# Mutating an antibody Fv against a DUF6894 domain-containing protein from Mesorhizobium alhagi

Target sequence: MGQRRFGAMAKYYFDVRDNDVVYPDEDGMEQSSLANVRAEAIQTLAEYVRSTLRDETRHTLRVDVHDEDSRPVLHAVMVFEVEISGPAASGYSQ

Starting Fv, with VH and VL each numbered sequentially: VH: EVKLEESGGGLVQPGGSMKLSCAASGFTFSNAIMNWVRQSPEKGLEWVAEIRTKSNNYAIYYAESVKERFTILRDDSKSSVYLQMNSLRAEDTGIYYCSRDVWSRRTRGWISLDVWGAGTTVTVSS VL: DIQMTQSPTSLSASVGETVTITCRTSENVEDELTWYQQKQGKSPQVLVYNADNLLDGVPSRFSGSGSGTQYSLKINSLQPEDFGTYYCQHTYYFPLTFGGGTKLEIK

A model of the two together, with the target as the first chain:
Amino acid sequence: MGQRRFGAMAKYYFDVRDNDVVYPDEDGMEQSSLANVRAEAIQTLAEYVRSTLRDETRHTLRVDVHDEDSRPVLHAVMVFEVEISGPAASGYSQ
Amino acid sequence: EVKLEESGGGLVQPGGSMKLSCAASGFTFSNAIMNWVRQSPEKGLEWVAEIRTKSNNYAIYYAESVKERFTILRDDSKSSVYLQMNSLRAEDTGIYYCSRDVWSRRTRGWISLDVWGAGTTVTVSS
Amino acid sequence: DIQMTQSPTSLSASVGETVTITCRTSENVEDELTWYQQKQGKSPQVLVYNADNLLDGVPSRFSGSGSGTQYSLKINSLQPEDFGTYYCQHTYYFPLTFGGGTKLEIK
Repeated sequence: MGQRRFGAMAKYYFDVRDNDVVYPDEDGMEQSSLANVRAEAIQTLAEYVRSTLRDETRHTLRVDVHDEDSRPVLHAVMVFEVEISGPAASGYSQ
Repeated sequence: EVKLEESGGGLVQPGGSMKLSCAASGFTFSNAIMNWVRQSPEKGLEWVAEIRTKSNNYAIYYAESVKERFTILRDDSKSSVYLQMNSLRAEDTGIYYCSRDVWSRRTRGWISLDVWGAGTTVTVSS
Repeated sequence: DIQMTQSPTSLSASVGETVTITCRTSENVEDELTWYQQKQGKSPQVLVYNADNLLDGVPSRFSGSGSGTQYSLKINSLQPEDFGTYYCQHTYYFPLTFGGGTKLEIK
């Protein structure tokens, strides 16, 4: 029973998926608990979405977390859409 | 090594057309948002156009000064972005750079225009 | 459009001094502000993104600060390689606009 010690750091990888585009986490990040892993996944979604404030496309954003053995740990999902209406649409419409 | 290389600039008369190219290497091009930015002594740095990724349905945005005259295009299979410029005017003269926006996992942030090419010069002169 | 006003337009300083360059925006840009350095004959290079995040490889003597409509780039203990032109830019919404630049010269 190869148990980790309480509070020991482990490395996790936070892949970001934005619709069909994947941004793999090649470096990983050490975290001391699953609660911290969950918080990091949510924070990652929050920071990623800042760029989507400028477009009209619906986004299904997903962070998939895996460990050093490529085992799934958790995921977080956010669906996001911004529509521009009225006179302002002419400035952003393509 | 991340690298962007612009080409296609030169001398052109007002009303003329020109197509700029930007070849990318050293990163997953299809994940990057691509921009054209120009620079002139009179106007300084001026954002020209942006083309987004497949995740954004390749959405395109233009500066008002170039809208309907310029067309930005990308070809992910060639890791390239292009700028077709029509109805060129003297005020379009400048150095044209391509540049990318990239998601940085390490800092958990978008970095706007983190890598620029060396630029290609466009001179619109009668 | 968001107007970006840099001050000063030019600045002379000696090696070892500390300088601050400011960028005022006509609207809140929610910390989506980038600082660039451009040396003569070269393309711009990112120093700071999202107002206060130093890009990897940029010396720690550079720092960004501010929020809302007021942002600053501070350079501690100037070095000879720090002279050039500095630009701010917002990425909050289109069009993306740049400041007019601040030329930093050795004196």

All structures and binding effects described here were predicted by computation, and none was measured.

## 1. VH Arg105Leu

The Arg105Leu mutation in CDR-H3 was predicted to compromise affinity relative to the starting Fv, which remained the working design. Arginine had formed salt bridges with target Asp25 and Glu40 and rested against Phe14. With leucine, no reliable pose emerged. A shorter, uncharged side chain probably could not hold this acidic patch.

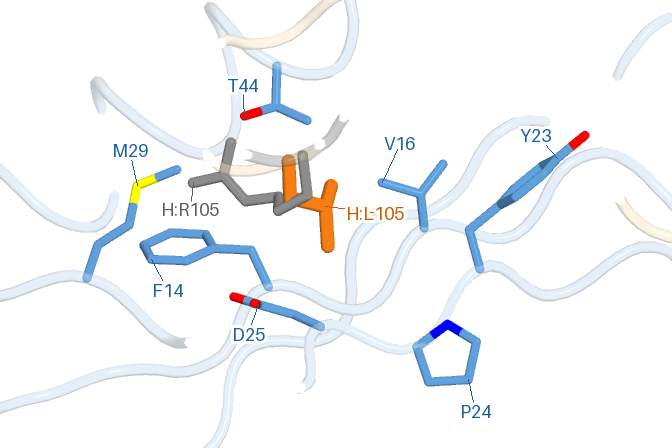
VH Arg105Leu near target Phe14, Asp25 and Met29, with the old side chain gray, the new one orange and target residues blue. In every panel, a dashed line is a polar contact in that particular model; some don't hold up in repeat predictions, and the text doesn't count them.

## 2. VL Tyr92Arg

Tyr92Arg in CDR-L3 seemed inconsequential for predicted binding and was not kept. Tyrosine had only grazed target Arg54, whereas arginine put a positive charge near target Arg50 and Arg54. VH Tyr61 also lost contact with target Gln94. Like charges repel, but this peripheral side chain may have had room to avoid much penalty.

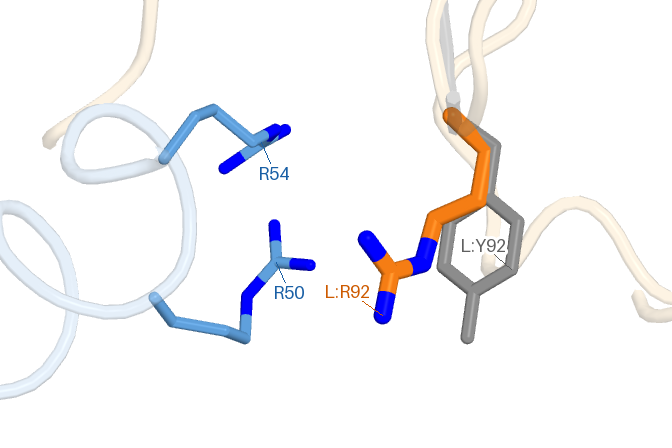
VL Tyr92Arg near target Arg50 and Arg54, with the old binder laid onto the new pose.

## 3. VH Arg108Tyr

With Arg108Tyr in CDR-H3, the binder was expected to outbind the working design, and it took over that role. Arginine had lain along target Gln43, Thr44 and Glu47 and formed a salt bridge with Glu40. Tyrosine kept that packing and both hydrogen-bonded to and leaned on Glu40, although VH Tyr61 lost target Gln94. A flat, rigid ring with a polar tip probably suited this helical surface better than a flexible charged chain.

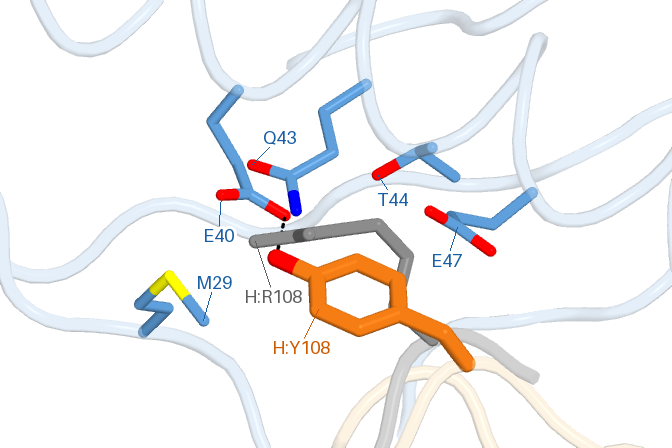
VH Arg108Tyr beside target Glu40, Gln43, Thr44 and Glu47.

## 4. VH Asn31Thr

The Asn31Thr mutation in CDR-H1 lowered predicted affinity and was dropped. Asparagine had hydrogen-bonded to the backbone of target Val22 and sat against Tyr23. The threonine variant could not be placed with confidence. Its shorter, branched side chain may have been unable to reach the backbone of that strand.

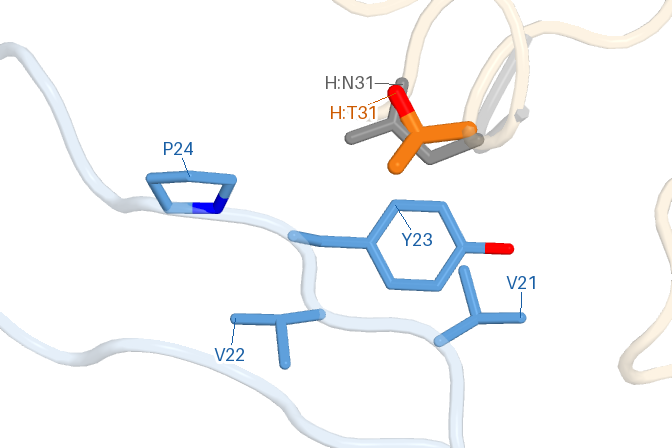
VH Asn31Thr beside target Val21, Val22 and Tyr23.

## 5. VH Ser55Thr

Ser55Thr in CDR-H2 appeared unfavorable to modelled binding, so serine stayed. Threonine preserved the hydrogen bond to target Asp18 and the packing against Asp18 and Val21, but the backbone hydrogen bond to target His59 disappeared. A new contact between VH Arg105 and target Met29 did not compensate. The extra methyl group may have nudged the loop in a tight spot.

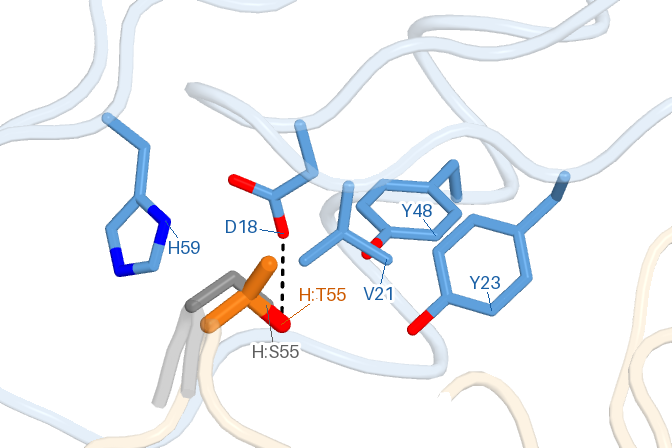
VH Ser55Thr among target Asp18, Val21 and His59.

## 6. VH Ser55Lys

Carrying Ser55Lys, the binder was predicted to fall far short of the working design, and the mutation was discarded. Serine had nestled against target Asp18 and Val21, while lysine gave no dependable pose. A positive charge beside an aspartate looks attractive, but there was probably too little space for the long chain that carries it.

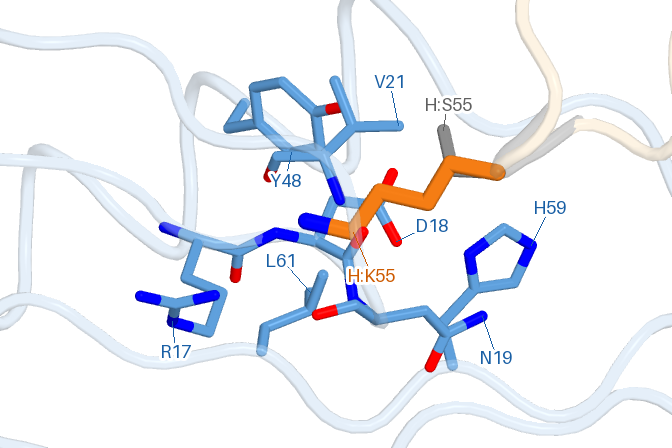
VH Ser55Lys near target Asp18, Val21 and His59, with the variant laid onto the earlier design's pose.

## 7. VH Thr53Leu

The Thr53Leu mutation in CDR-H2 sharply reduced predicted affinity and was not kept. Threonine had only brushed target Val21 and Tyr23, yet the leucine variant had no trustworthy pose. Such light contacts do not explain so large a loss. Leucine may have crowded the target or disturbed the loop's shape.

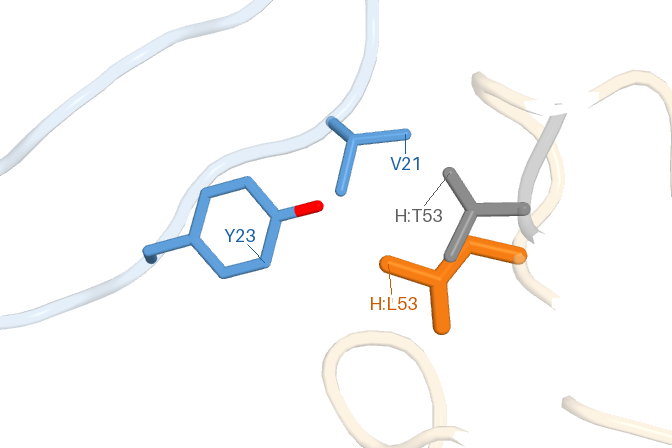
VH Thr53Leu next to target Val21 and Tyr23.

## 8. VH Asn56Leu

Asn56Leu in CDR-H2 looked strongly favorable to predicted binding and joined the working design. Asparagine had hydrogen-bonded to target Asp55, whereas leucine settled against target Thr52. Around it, VH Asn57 took up the bond to Asp55, and VH Thr53 and Ser55 gained hydrogen bonds to target Tyr23. VH Arg52 no longer sat close to the like-charged target Arg54, though VH Trp110 lost contact with target Ser51. The gain probably reflected a better seating of the whole loop.

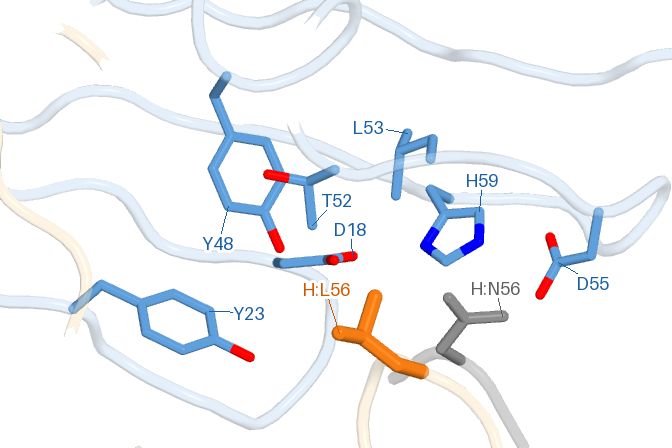
VH Asn56Leu among target Tyr23, Thr52 and Asp55.

## 9. VH Asn57Lys

With Asn57Lys in CDR-H2, the binder was expected to underperform the working design, which stayed as it was. Asparagine had hydrogen-bonded to target Asp55 and Thr57. Lysine bonded to and lay against Thr57 but missed Asp55, despite their opposite charges. A compact amide apparently fitted this target loop better.

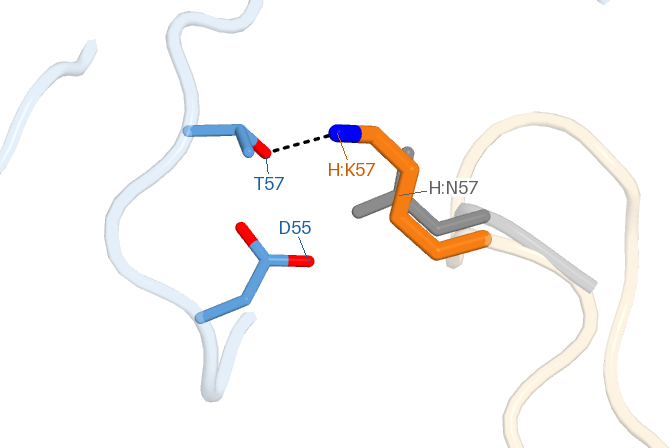
VH Asn57Lys beside target Asp55 and Thr57.

## 10. VH Asn57His

The Asn57His mutation was predicted to weaken affinity greatly and was set aside. Histidine retained the hydrogen bonds to target Asp55 and Thr57 and added packing on Thr57, so the contacts do not account for the loss. As with lysine, a larger side chain may simply have fitted less comfortably.

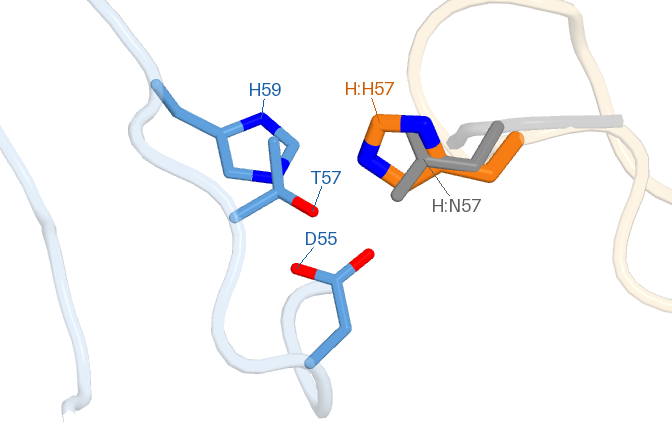
VH Asn57His near target Asp55, Thr57 and His59.

## 11. VH Ser30Glu, Arg52Lys, Asp101Asn and Arg106Ser

Together, Ser30Glu (CDR-H1), Arg52Lys (CDR-H2), Asp101Asn and Arg106Ser (both CDR-H3) seemed favorable to computed binding, and all four entered the working design. VH residue 30 skimmed target Val21 before and after. VH residue 52 gave up faint contacts with target Thr52 and Arg54, and VH residue 101 had no stable contact in either form. VH Ser106 stayed against target Asp27, with a hydrogen bond replacing arginine's salt bridge. These changes offer no clear explanation, and no single mutation can be credited.

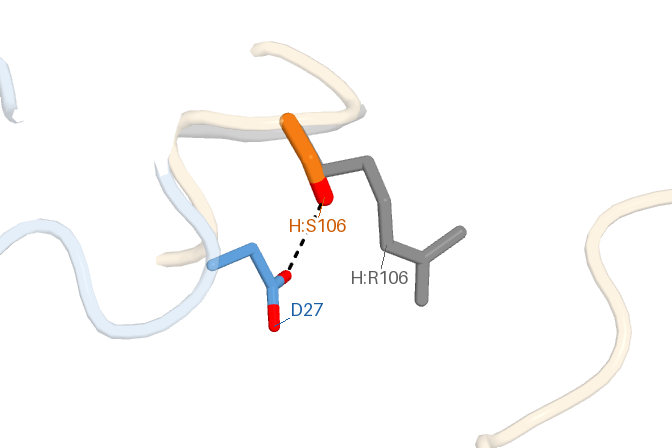
VH Arg106Ser beside target Asp27.

## 12. VL Asp56Leu

With Asp56Leu in CDR-L2, predicted binding tracked the working design closely, and the mutation was not adopted. Aspartate had sat near target Asp27, a pairing of like charges. Leucine removed that pairing but made no lasting contact, suggesting that the repulsion had cost little.

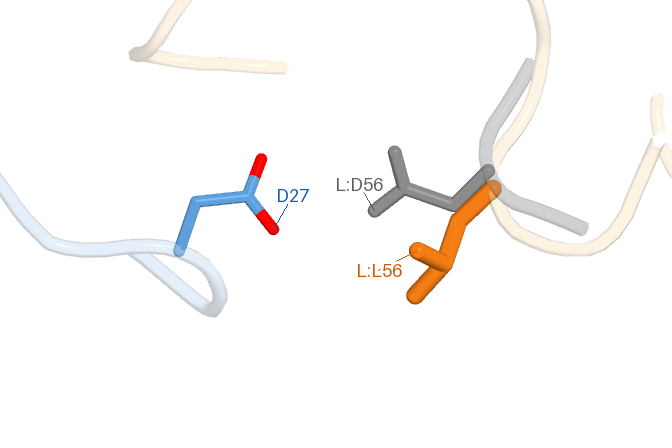
VL Asp56Leu near target Asp27.

## 13. VH Leu56Gln

The Leu56Gln mutation left predicted affinity about the same, and leucine was retained. Glutamine rested on target Thr52 just as leucine had. The position therefore did not seem to require a hydrophobic residue. What both shared, and the original asparagine lacked, was that contact with the target helix.

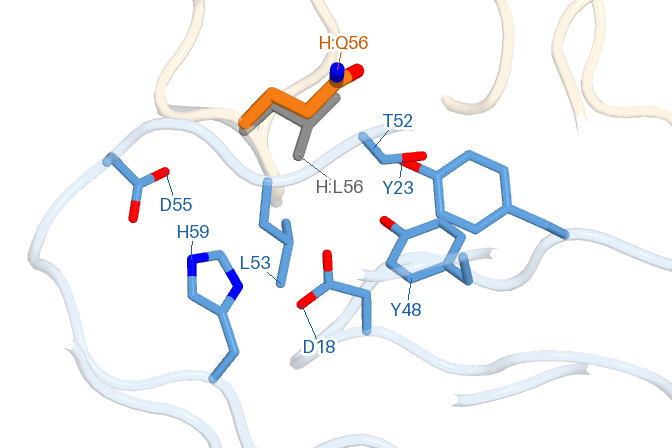
VH Leu56Gln among target Tyr48, Thr52 and Asp55.

## 14. VH Ser55Trp

Ser55Trp appeared highly unfavorable to predicted binding and was dropped. Serine had been hydrogen-bonding to target Asp18 and Tyr23 while touching Val21. With tryptophan, the complex had no reliable pose. After threonine and lysine, this further suggested a site with room for only a very small side chain.

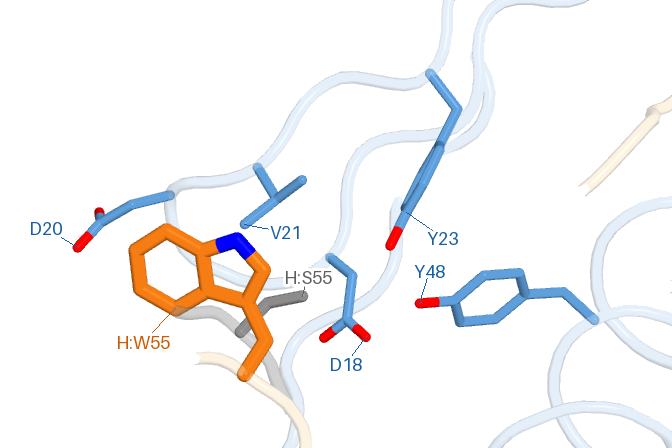
VH Ser55Trp among target Asp18, Val21 and Tyr23.

## 15. VH Tyr108Pro

With Tyr108Pro included, the binder was expected to trail the working design by a wide margin, so tyrosine stayed. Proline touched only target Glu47, giving up the hydrogen bond to Glu40 and the packing on Glu40 and Gln43. VH Trp103 gained contact with target Glu47, but VH Arg105 lost its hydrogen bond to the backbone of target Gly28. Proline was probably too short to span the helix and may also have bent CDR-H3.

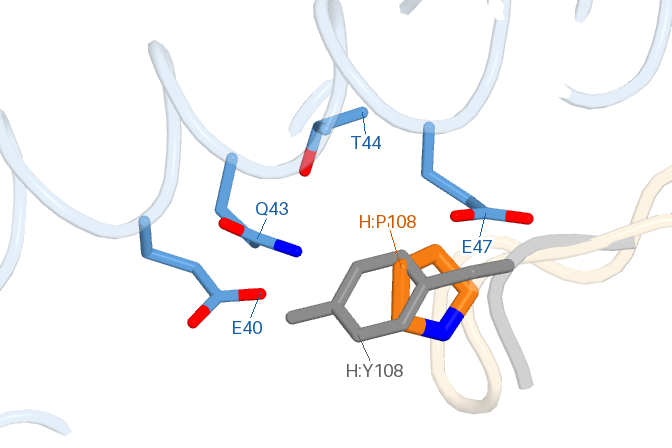
VH Tyr108Pro beside target Glu40, Gln43 and Glu47.

## 16. VH Tyr108Arg

The Tyr108Arg reversion severely compromised predicted affinity and was not kept. Arginine restored the salt bridge to target Glu40 and touched Gln43 and Glu47, and VL Glu32 gained a salt bridge with target Arg50. However, the packing on Glu40 was lost, as were the contacts of VH Arg105 with the target Gly28 backbone and the packing of VH Ser106 on target Asp27. Since proline also cost the Gly28 bond, tyrosine may have helped position its neighbors.

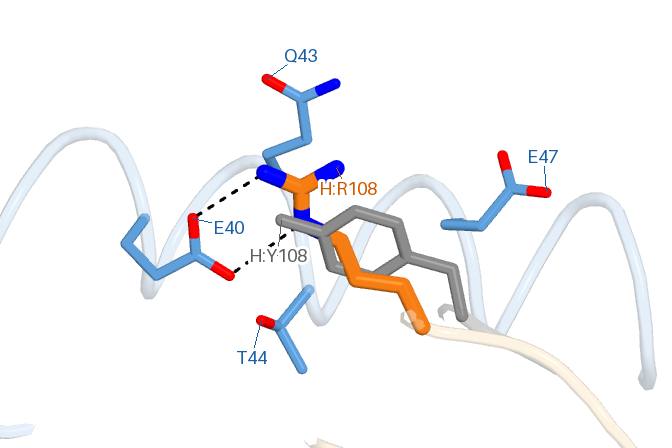
VH Tyr108Arg beside target Glu40, Gln43 and Glu47.

## 17. VH Ser55Arg, Arg105Ser, Ser106Thr and Tyr108Ile

The combination of Ser55Arg, Arg105Ser, Ser106Thr and Tyr108Ile seemed very unfavorable to modelled binding, and none was carried forward. The original residues had engaged target Asp18 and Tyr23 (VH Ser55), Asp25 and Glu40 (VH Arg105), Asp27 (VH Ser106) and the Glu40 helix (VH Tyr108). The variant could not be placed reliably. Positions 55, 105 and 108 had each been sensitive alone, but the loss here cannot be divided among the mutations.

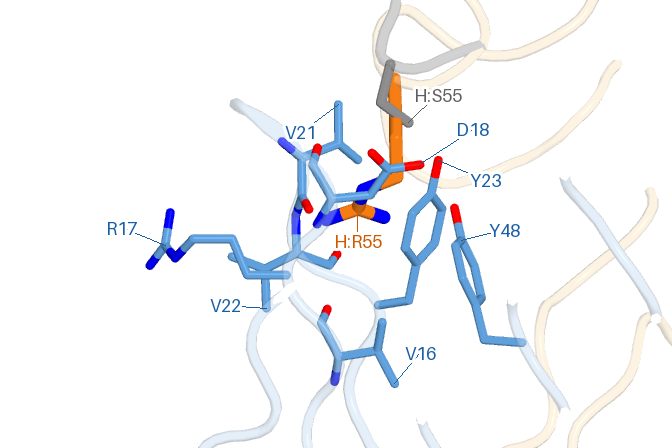
VH Ser55Arg near target Asp18, Val21 and Tyr23, with the variant laid onto the earlier design's pose.

## 18. VL Asp56Asn

With Asp56Asn, the binder was predicted to stay level with the working design, and aspartate was retained. Asparagine removed the like charge near target Asp27 without forming a stable contact. As with leucine, neutralizing this peripheral position apparently mattered little.

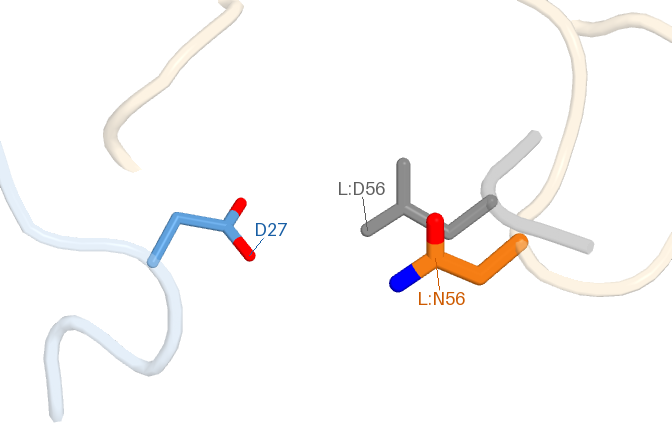
VL Asp56Asn near target Asp27.

## What the predictions favor for this target

The best design was the one from trial 11, predicted to bind far better than the starting Fv and with a confidently modelled interface. It carried VH Ser30Glu, Arg52Lys, Asn56Leu, Asp101Asn, Arg106Ser and Arg108Tyr, with VL unchanged.

Final sequence: VH: EVKLEESGGGLVQPGGSMKLSCAASGFTFENAIMNWVRQSPEKGLEWVAEIKTKSLNYAIYYAESVKERFTILRDDSKSSVYLQMNSLRAEDTGIYYCSRNVWSRSTYGWISLDVWGAGTTVTVSS VL: DIQMTQSPTSLSASVGETVTITCRTSENVEDELTWYQQKQGKSPQVLVYNADNLLDGVPSRFSGSGSGTQYSLKINSLQPEDFGTYYCQHTYYFPLTFGGGTKLEIK

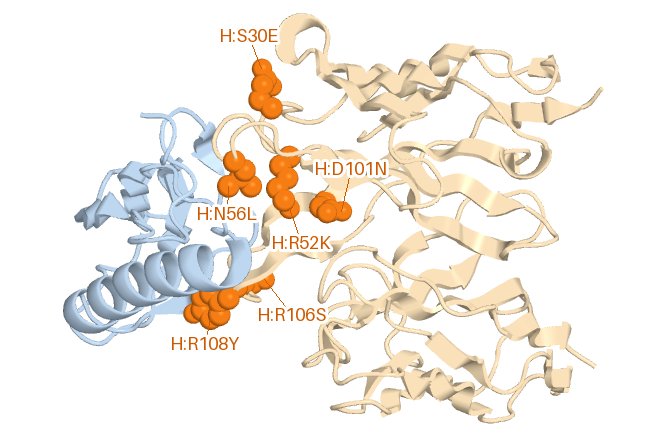
The whole final complex, with the target pale blue, the binder pale orange and side chains that differ from the start as orange spheres.

VH carried the modelled interface. In CDR-H3, the predictions favored Arg105 at the acidic patch of target Asp25 and Glu40, and the ring and hydroxyl of Tyr108 along the helix bearing Glu40, Gln43 and Glu47. VH Trp103 and Trp110 packed on target Tyr23, and VH Lys54 paired with target Asp20, though none of these was varied.

In CDR-H1 and CDR-H2, the predictions mostly favored compact polar side chains: Asn31 for the backbone of target Val22, Thr53 and Ser55 around target Tyr23 and Asp18, and Asn57 for target Asp55 and Thr57. VH position 56 did best with a side chain resting on target Thr52, either leucine or glutamine.

The changes to avoid, by these predictions, were added bulk at VH 53, 55 or 57 and replacement of VH Asn31, Arg105 or Tyr108. Placing a positive charge near an acidic target residue did not pay off at VH 55, 57 or 108, where fit seemed to matter more. Charge changes at VL 56 and 92 made little predicted difference.